Antibody swaps against a PPOX class F420-dependent oxidoreductase

The target, a PPOX class F420-dependent oxidoreductase from Actinomycetota: MDIDALARAKYLSLTTFKRDGSAVATPVWLVREDDALLVITHGSSAKVRRIRNDPHVLLAPCDARGRMKGEQIAGLAVLQDPVETERITALIRKRYGLLGWMLTRRGSDDRTGIRISVG

The starting antibody Fv, with its heavy (HC) and light (LC) chains each numbered sequentially: VH: EVQLVQSGAEVKKPGASVKVSCKASGYTFTSYYLHWVRQAPGQGLEWIGYINPLFGFTTYRRKFQGRVTMTADTSTSTVYMELSSLRSEDTAVYYCARPMSGKIAFEYWGQGTLVTVSS VL: DVQVTQSPSSLSASVGDRVTITCRSSQSVRDDDGNDDLSWYLHKPGKAPQLLIYEASKRQSGVPDRFSGSGSGTDFTLTISSLQPEDFATYYCQQDYRGRFTFGQGTKVEIK

A model of the two together, with the target as the first chain:
Amino acid sequence: MDIDALARAKYLSLTTFKRDGSAVATPVWLVREDDALLVITHGSSAKVRRIRNDPHVLLAPCDARGRMKGEQIAGLAVLQDPVETERITALIRKRYGLLGWMLTRRGSDDRTGIRISVG
Amino acid sequence: EVQLVQSGAEVKKPGASVKVSCKASGYTFTSYYLHWVRQAPGQGLEWIGYINPLFGFTTYRRKFQGRVTMTADTSTSTVYMELSSLRSEDTAVYYCARPMSGKIAFEYWGQGTLVTVSS
Amino acid sequence: DVQVTQSPSSLSASVGDRVTITCRSSQSVRDDDGNDDLSWYLHKPGKAPQLLIYEASKRQSGVPDRFSGSGSGTDFTLTISSLQPEDFATYYCQQDYRGRFTFGQGTKVEIK
């Protein structure tokens, strides 16, 4: 499983880790940029808090319910500042069209971009 | 019941490496970080880092970066800590420790492994 | 780096004394959920450390009620209400800030 296969998926299973080391997987939208995957999520979400503690993540393609469609691979997640978050939001809107616009209409303070390097 | 059982005492010369093991039982090995903590004679407890056994992710205290390597073998539920370029200051009892479920506090500890570095 | 300072470094006490140990962090240890991520441990030579208190004030299962923790933010206290013979040991506070763990330098409680 490589970044090309992940980038083709409609949904990405993003696994983050609680402070005791236990895993939590959630489906997210993604867009590829160079050798990275870009993700948008709510800034107050538990996955943002988990990444702040441990930026190591696992990635796999999945369906809308989060059921994985392939092997998990390692990634490193970096939380993005508000300027980058707006840029990533625009890329998500471009990829997911009307649904992307509906889900990202809230103000930028409600969102956090995540840049994930694979490997 | 949760148990962490460590390998036996080691005597090493300066410049050598040591590899200490920690075998876990009584819980799902890949669901928790395992931490390493040491205590040198006459000194306090010192956190070294942790490993996520699920995929082998590690986080090390900056002081040990470049000298410590932690690995996990899921088939034997065993974590290893290797410390290289040993100095006399590395003489210590080394402990593995597991967090409480859902928390960060170290509820379970291995029995400790004395590593002595002497010429 | 977050620094954690314990006080005193050592003390001498008799069985039955009330003992107070303090721990001060250079930054707040309050996590995103509002919990103070500070723990207290007891350590005796030749034995593994033993967890006493987690999240500043919560007593670990099996720990006697003479041990109590208090404080919030940056300032924390471990109290032993009536010292017992088995309590002569070194005590450590430990904090976690965003996956970085730091122990205090320790407080040795010795028999007078």

Every structure and effect on binding described here is predicted by computation, not measured.

Problem: What does HC T30I, in the first heavy-chain binding loop, do to the starting design?

Solution: The variant is far less likely to bind, by the model. HC Thr30 has no stable contact with the target, yet with isoleucine there the antibody cannot be placed reliably. The contacts do not explain this loss.

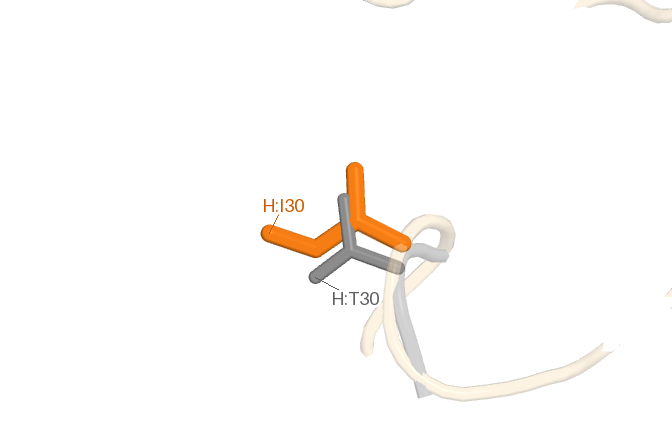
HC T30I, with the old side chain gray and the new one orange; target residues, blue in close-ups, are too distant to appear here. In every panel, a dashed line is a polar contact in that particular model; only those that persist from model to model count as bonds in the text.

Problem: How does LC R98E, a charge reversal in the third light-chain loop, fare?

Solution: By the model, binding becomes less likely. LC Arg98 rests against target Arg52 despite their shared positive charge. Glutamate also lies against it but forms no salt bridge, so opposite charges alone seem insufficient here.

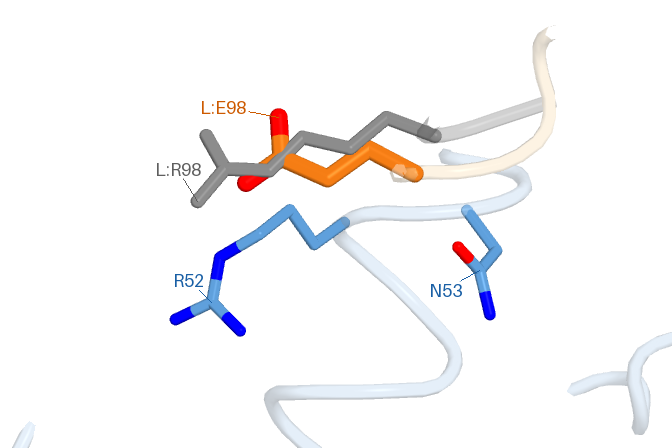
LC R98E beside target Arg52 and Asn53.

Problem: What about an aromatic ring at that position, with LC R98Y?

Solution: The predicted chance of binding is about the same, and arginine stays. Tyrosine keeps the contact with target Arg52 and removes the like charge, which suggests that the repulsion costs little.

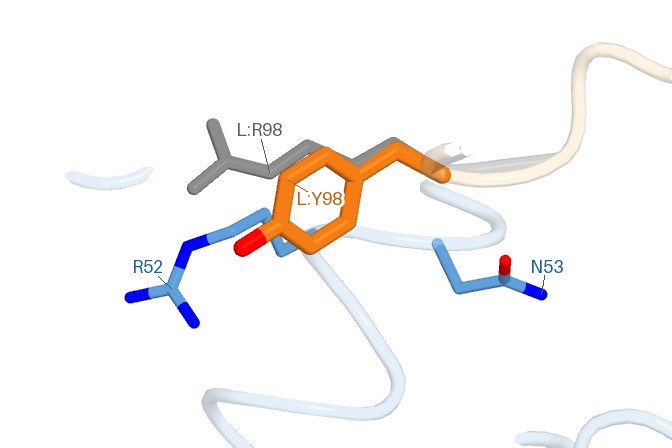
LC R98Y with target Arg52 and Asn53.

Problem: What follows from HC T58E, in the second heavy-chain loop?

Solution: The model finds this variant less likely to bind. Threonine and glutamate both only graze target His56, but neighboring HC Phe57 loses its contact with target Phe17. The cost may come from disturbing that aromatic packing.

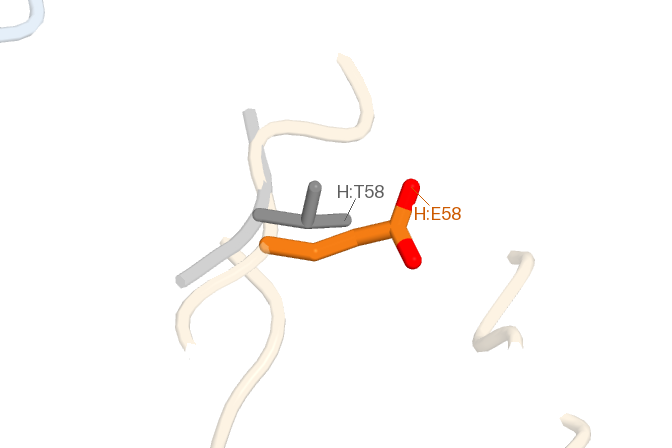
HC T58E, with no target residue near enough to draw.

Problem: How does the small polar side chain of LC R98S compare?

Solution: Binding is far less likely, by the model, and no dependable complex emerges. Arginine, tyrosine and glutamate all reach target Arg52, whereas serine may be too short to supply that packing.

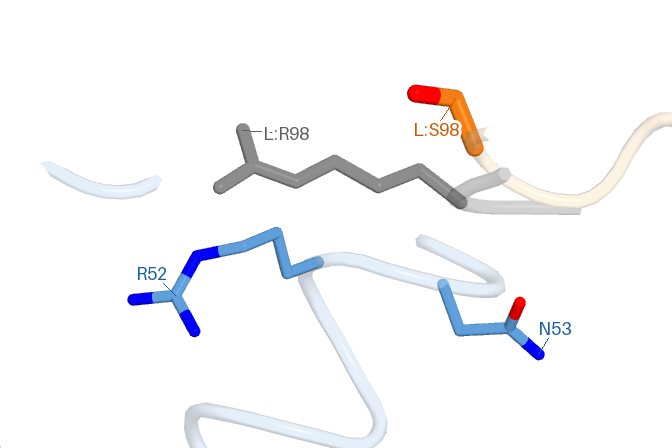
LC R98S, shown with target Arg52 and Asn53.

Problem: What happens with HC F55L + HC P99R + HC G102N, across the second and third heavy-chain loops?

Solution: The model rates the variant far less likely to bind and cannot settle on a bound arrangement. Beforehand, HC Phe55 lies against target Leu58, while HC Pro99 touches target Asp20 and the backbone of HC Gly102 hydrogen-bonds to it. Replacing proline and glycine could reshape the third loop, but no single swap can be blamed.

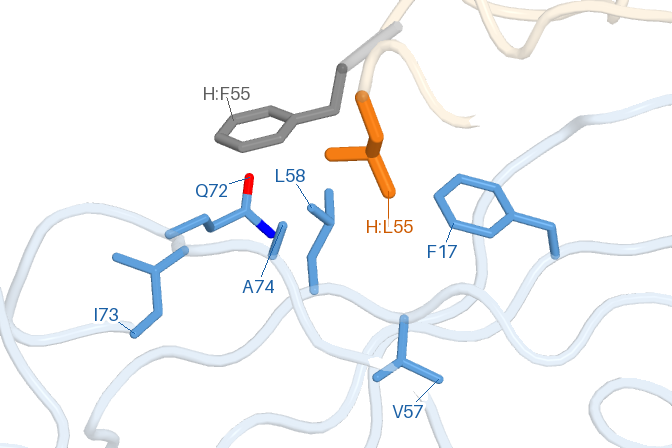
HC F55L, overlaid on the earlier design's pose, near target Phe17, Leu58, Gln72 and Ala74.

Problem: And what of HC N52L + HC P99H + LC R98E?

Solution: This combination is also far less likely to bind in the prediction. The original residues touch target Phe17, Asp20 and Arg52, respectively, while the variant's placement is too uncertain to assign contacts. LC R98E is unfavorable alone, and the shares of the two HC swaps cannot be separated.

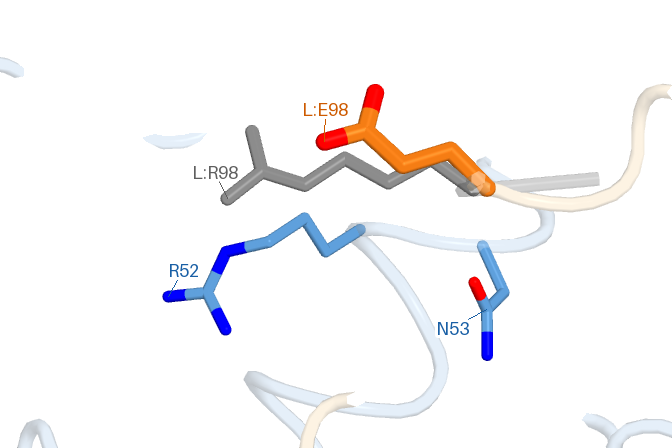
LC R98E, with the variant overlaid on the earlier design's pose, near target Arg52 and Asn53.

Problem: What is the effect of LC D37Y, in the first light-chain loop?

Solution: The variant is more likely to bind, by the model, and replaces the starting design as the best design so far. LC Asp37 forms a salt bridge with target Arg19, and tyrosine packs against that arginine instead, while LC Asp31 stops packing against it. An aromatic ring can suit arginine's long chain and flat charged tip, which may outweigh the lost salt bridge.

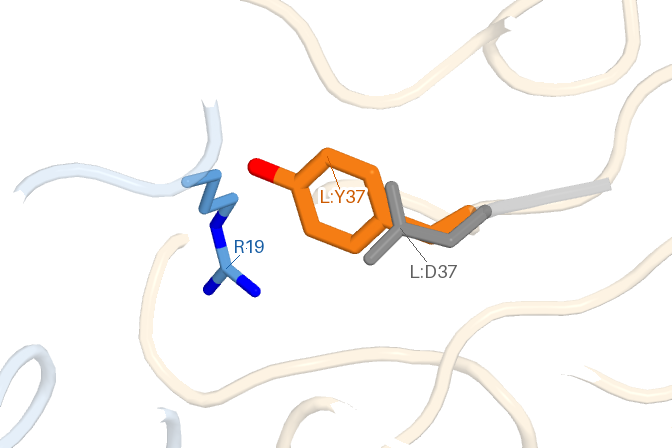
LC D37Y next to target Arg19.

Problem: With LC Tyr37 in place, what does HC Y33F + HC I104S + LC F101Y do?

Solution: By the model, binding becomes far more likely, and all three swaps join the best design so far. HC Phe33 keeps tyrosine's packing against target Arg19, Asp20 and Gly21, along with the backbone hydrogen bond to Asp20. Lacking the hydroxyl, it gives up a hydrogen bond to target Asp54, and HC Tyr50 now bonds to that residue.

In the third loops of the two chains, HC Ser104 packs against target Arg19 as isoleucine does, and LC Tyr101 brushes Arg19 where phenylalanine has no lasting contact. More polar surroundings may suit this arginine, but the gain belongs to the three swaps together.

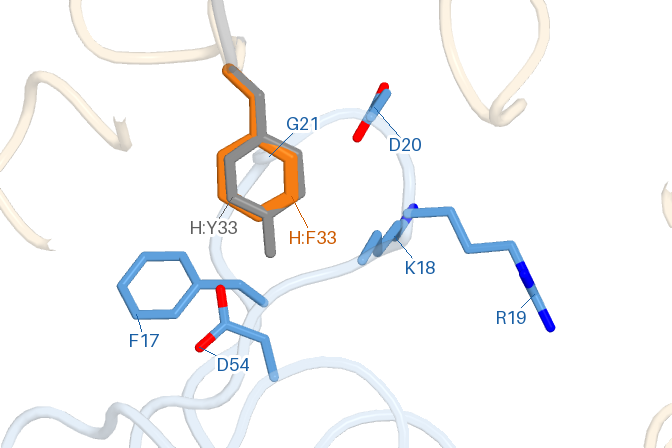
HC Y33F among target Phe17, Lys18, Arg19, Asp20, Gly21 and Asp54.

Problem: How does HC T58R + HC G102D + LC D32I compare with that design?

Solution: It is about as likely to bind, by the model, and is not kept. HC Arg58, like threonine, only skims target His56. HC Asp102 preserves the backbone hydrogen bond to target Asp20 and adds a salt bridge to target Lys18. LC Ile32 lies against target Arg49 and Arg52 but loses aspartate's salt bridge to Arg52, while LC Asp31 and Asp33 gain bridges to Arg52 and Arg49, respectively. The new charge pairs bring no net gain, though opposing effects could be hidden.

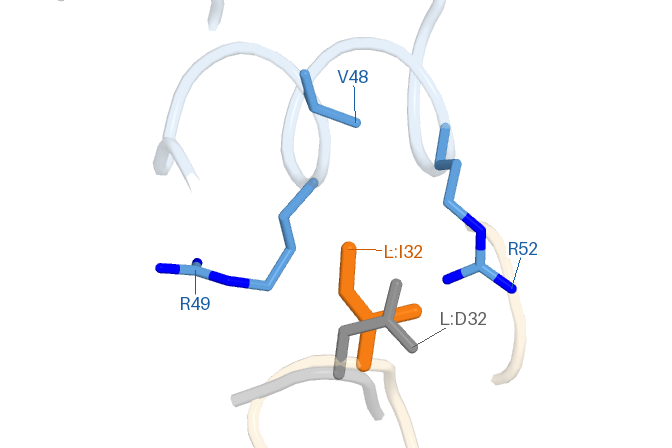
LC D32I near target Val48, Arg49 and Arg52.

Problem: What comes of reversing a charge with LC D33K?

Solution: The modelled likelihood of binding hardly moves, so aspartate stays. Lysine keeps the packing against target Arg49 despite their like charges. LC Asp32 shifts its salt bridge from target Arg52 to Arg49, and LC Asp31 loses its bridge to target Arg19. This loop seems able to rearrange its charge pairs at little cost.

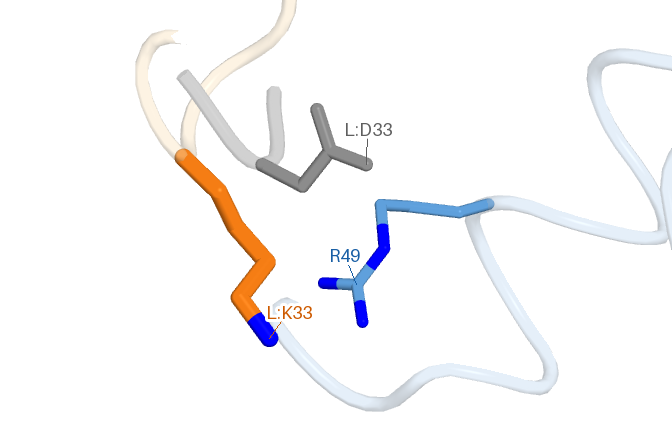
LC D33K beside target Arg49.

Problem: What does HC S104G do in the third heavy-chain loop?

Solution: It leaves the antibody less likely to bind, by the model. Serine packs against target Arg19, which glycine scarcely reaches. HC Lys103 gains a backbone hydrogen bond to target Asp20, but HC Asn52 and Leu54 lose their packing with target Phe17, as does HC Phe57 with target Leu58. A more flexible loop may shift how the heavy chain sits.

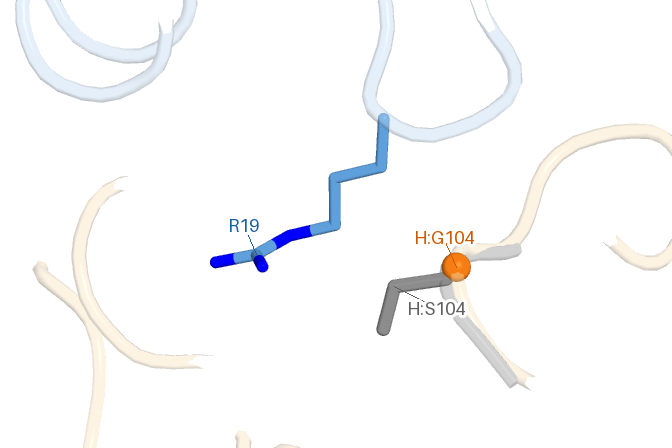
HC S104G with target Arg19.

Problem: How does glycine fare in the first light-chain loop, with LC D31G?

Solution: The model sees binding as about equally likely, and the swap is not adopted. The salt bridge to target Arg19 gives way to a glancing contact, and LC Arg98 no longer packs against target Arg52. Neither interaction appears essential in this design.

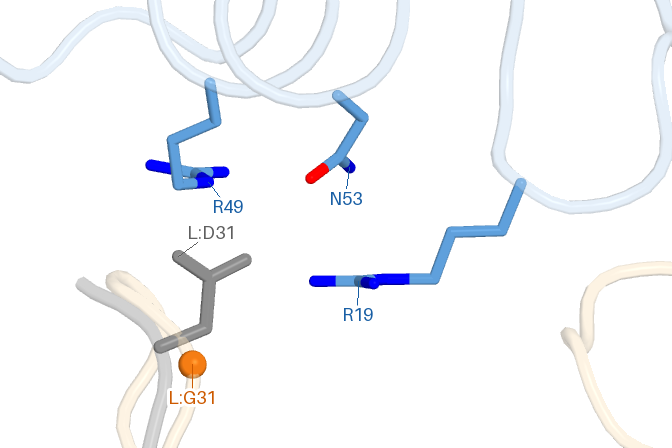
LC D31G with target Arg19, Arg49 and Asn53.

Problem: What changes when HC K103S removes a positive charge?

Solution: The variant is about as likely to bind as before, by the model, and lysine stays. Both residues only brush target Arg19 and Asp20, so this side chain probably contributes little.

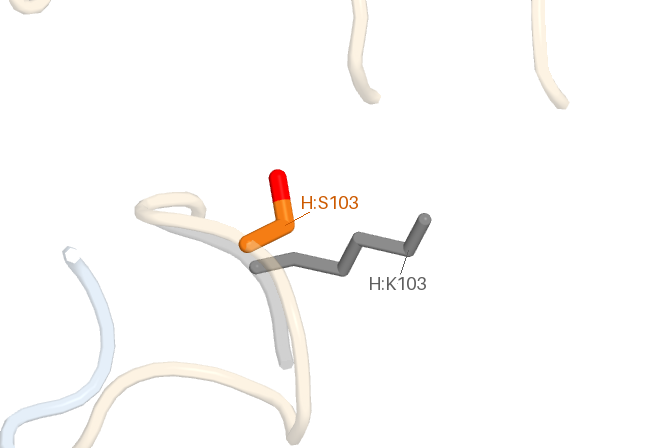
HC K103S, with no target residue close enough to show.

Problem: What is the result of LC D96G, in the third light-chain loop?

Solution: Binding is predicted to be far less likely. In the best design so far, LC Asp96 forms a salt bridge with target Arg19. Glycine cannot make it, and the variant has no reliable placement, which suggests that this charge pair matters more than the one at LC Asp31.

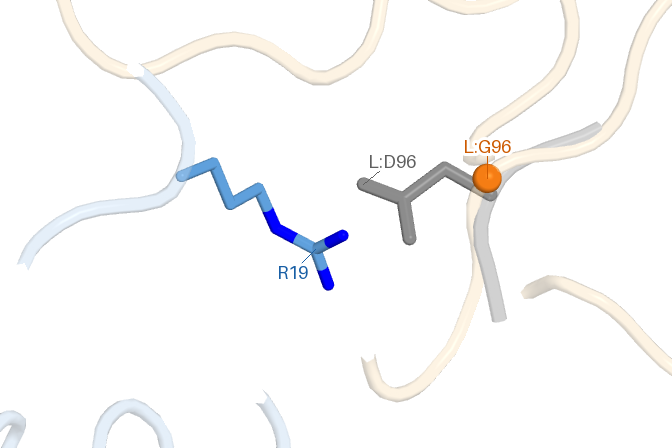
LC D96G, overlaid on the earlier design's pose, beside target Arg19.

Problem: How does LC N35K, in the first light-chain loop, affect the design?

Solution: The computed chance of binding is essentially unchanged, and asparagine remains. Neither residue holds a consistent contact with the target. Packing against target Arg49 passes from LC Asp32 to LC Asp31, apparently an even exchange.

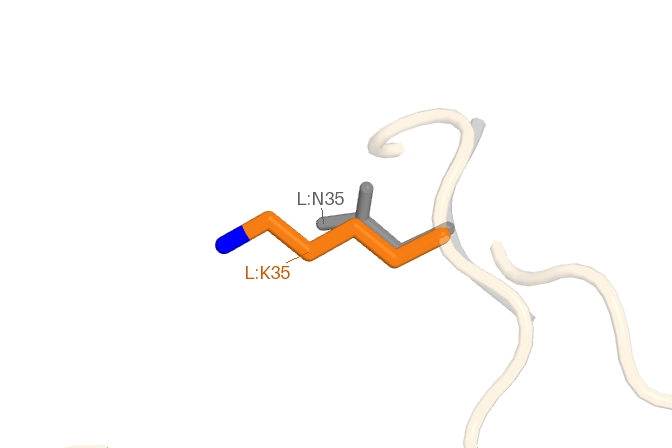
LC N35K, with no target residue within drawing range.

Problem: What happens with the charge reversal LC D96K?

Solution: By the model, the variant is far less likely to bind, and its position on the target is uncertain. Lysine removes the salt bridge to target Arg19 and could repel that residue. Since glycine also fares badly, losing the aspartate is the simplest shared explanation.

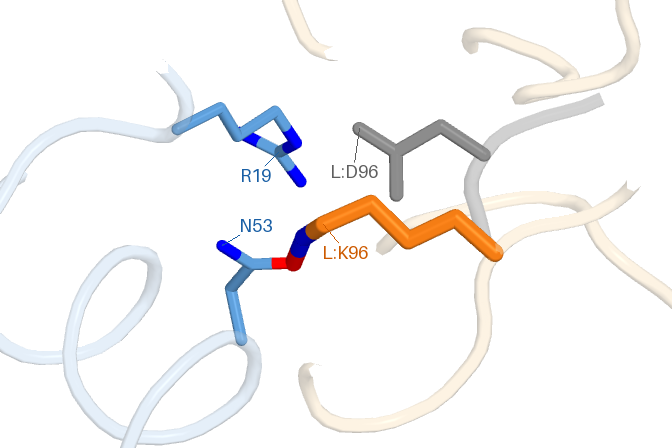
LC D96K near target Arg19 and Asn53.

The best design overall carries HC Y33F + HC I104S + LC D37Y + LC F101Y. The model places it confidently and finds it far more likely to bind than the starting design.

Its sequence: VH: EVQLVQSGAEVKKPGASVKVSCKASGYTFTSYFLHWVRQAPGQGLEWIGYINPLFGFTTYRRKFQGRVTMTADTSTSTVYMELSSLRSEDTAVYYCARPMSGKSAFEYWGQGTLVTVSS VL: DVQVTQSPSSLSASVGDRVTITCRSSQSVRDDDGNDYLSWYLHKPGKAPQLLIYEASKRQSGVPDRFSGSGSGTDFTLTISSLQPEDFATYYCQQDYRGRYTFGQGTKVEIK

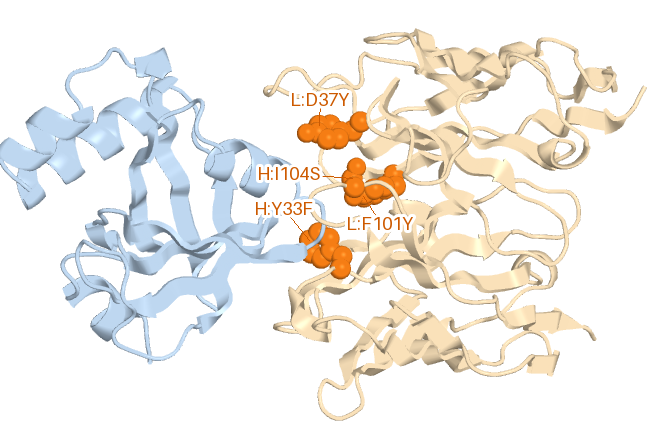
The whole final complex, with the target pale blue, the binder pale orange and the side chains that differ from the start as orange spheres.

The predictions favor a binder that surrounds target Arg19 with mixed chemistry: aspartate at LC 96 for a salt bridge, tyrosine at LC 37 for packing, and serine rather than glycine at HC 104. That serine is favored as a set with HC Phe33 and LC Tyr101, in a design where HC Tyr50 hydrogen-bonds to target Asp54. HC Ser31, Tyr32, Phe33, Pro99 and Gly102 hold target Asp20 through Ser22 by packing and backbone hydrogen bonds. Hydrophobic HC Leu54, Phe55 and Phe57, with Asn52 alongside, cover the target strands around Phe17 and Leu58. At LC 98, near target Arg52, a large side chain such as arginine or tyrosine is preferred.

The predictions disfavor replacing LC Asp96, putting serine or glutamate at LC 98, and introducing HC Ile30 or Glu58. Both combinations that replace HC Pro99 also fare badly, though its own role is not isolated. Charge changes at LC 31, 33 and 35 and at HC 103 are tolerated but bring no predicted gain.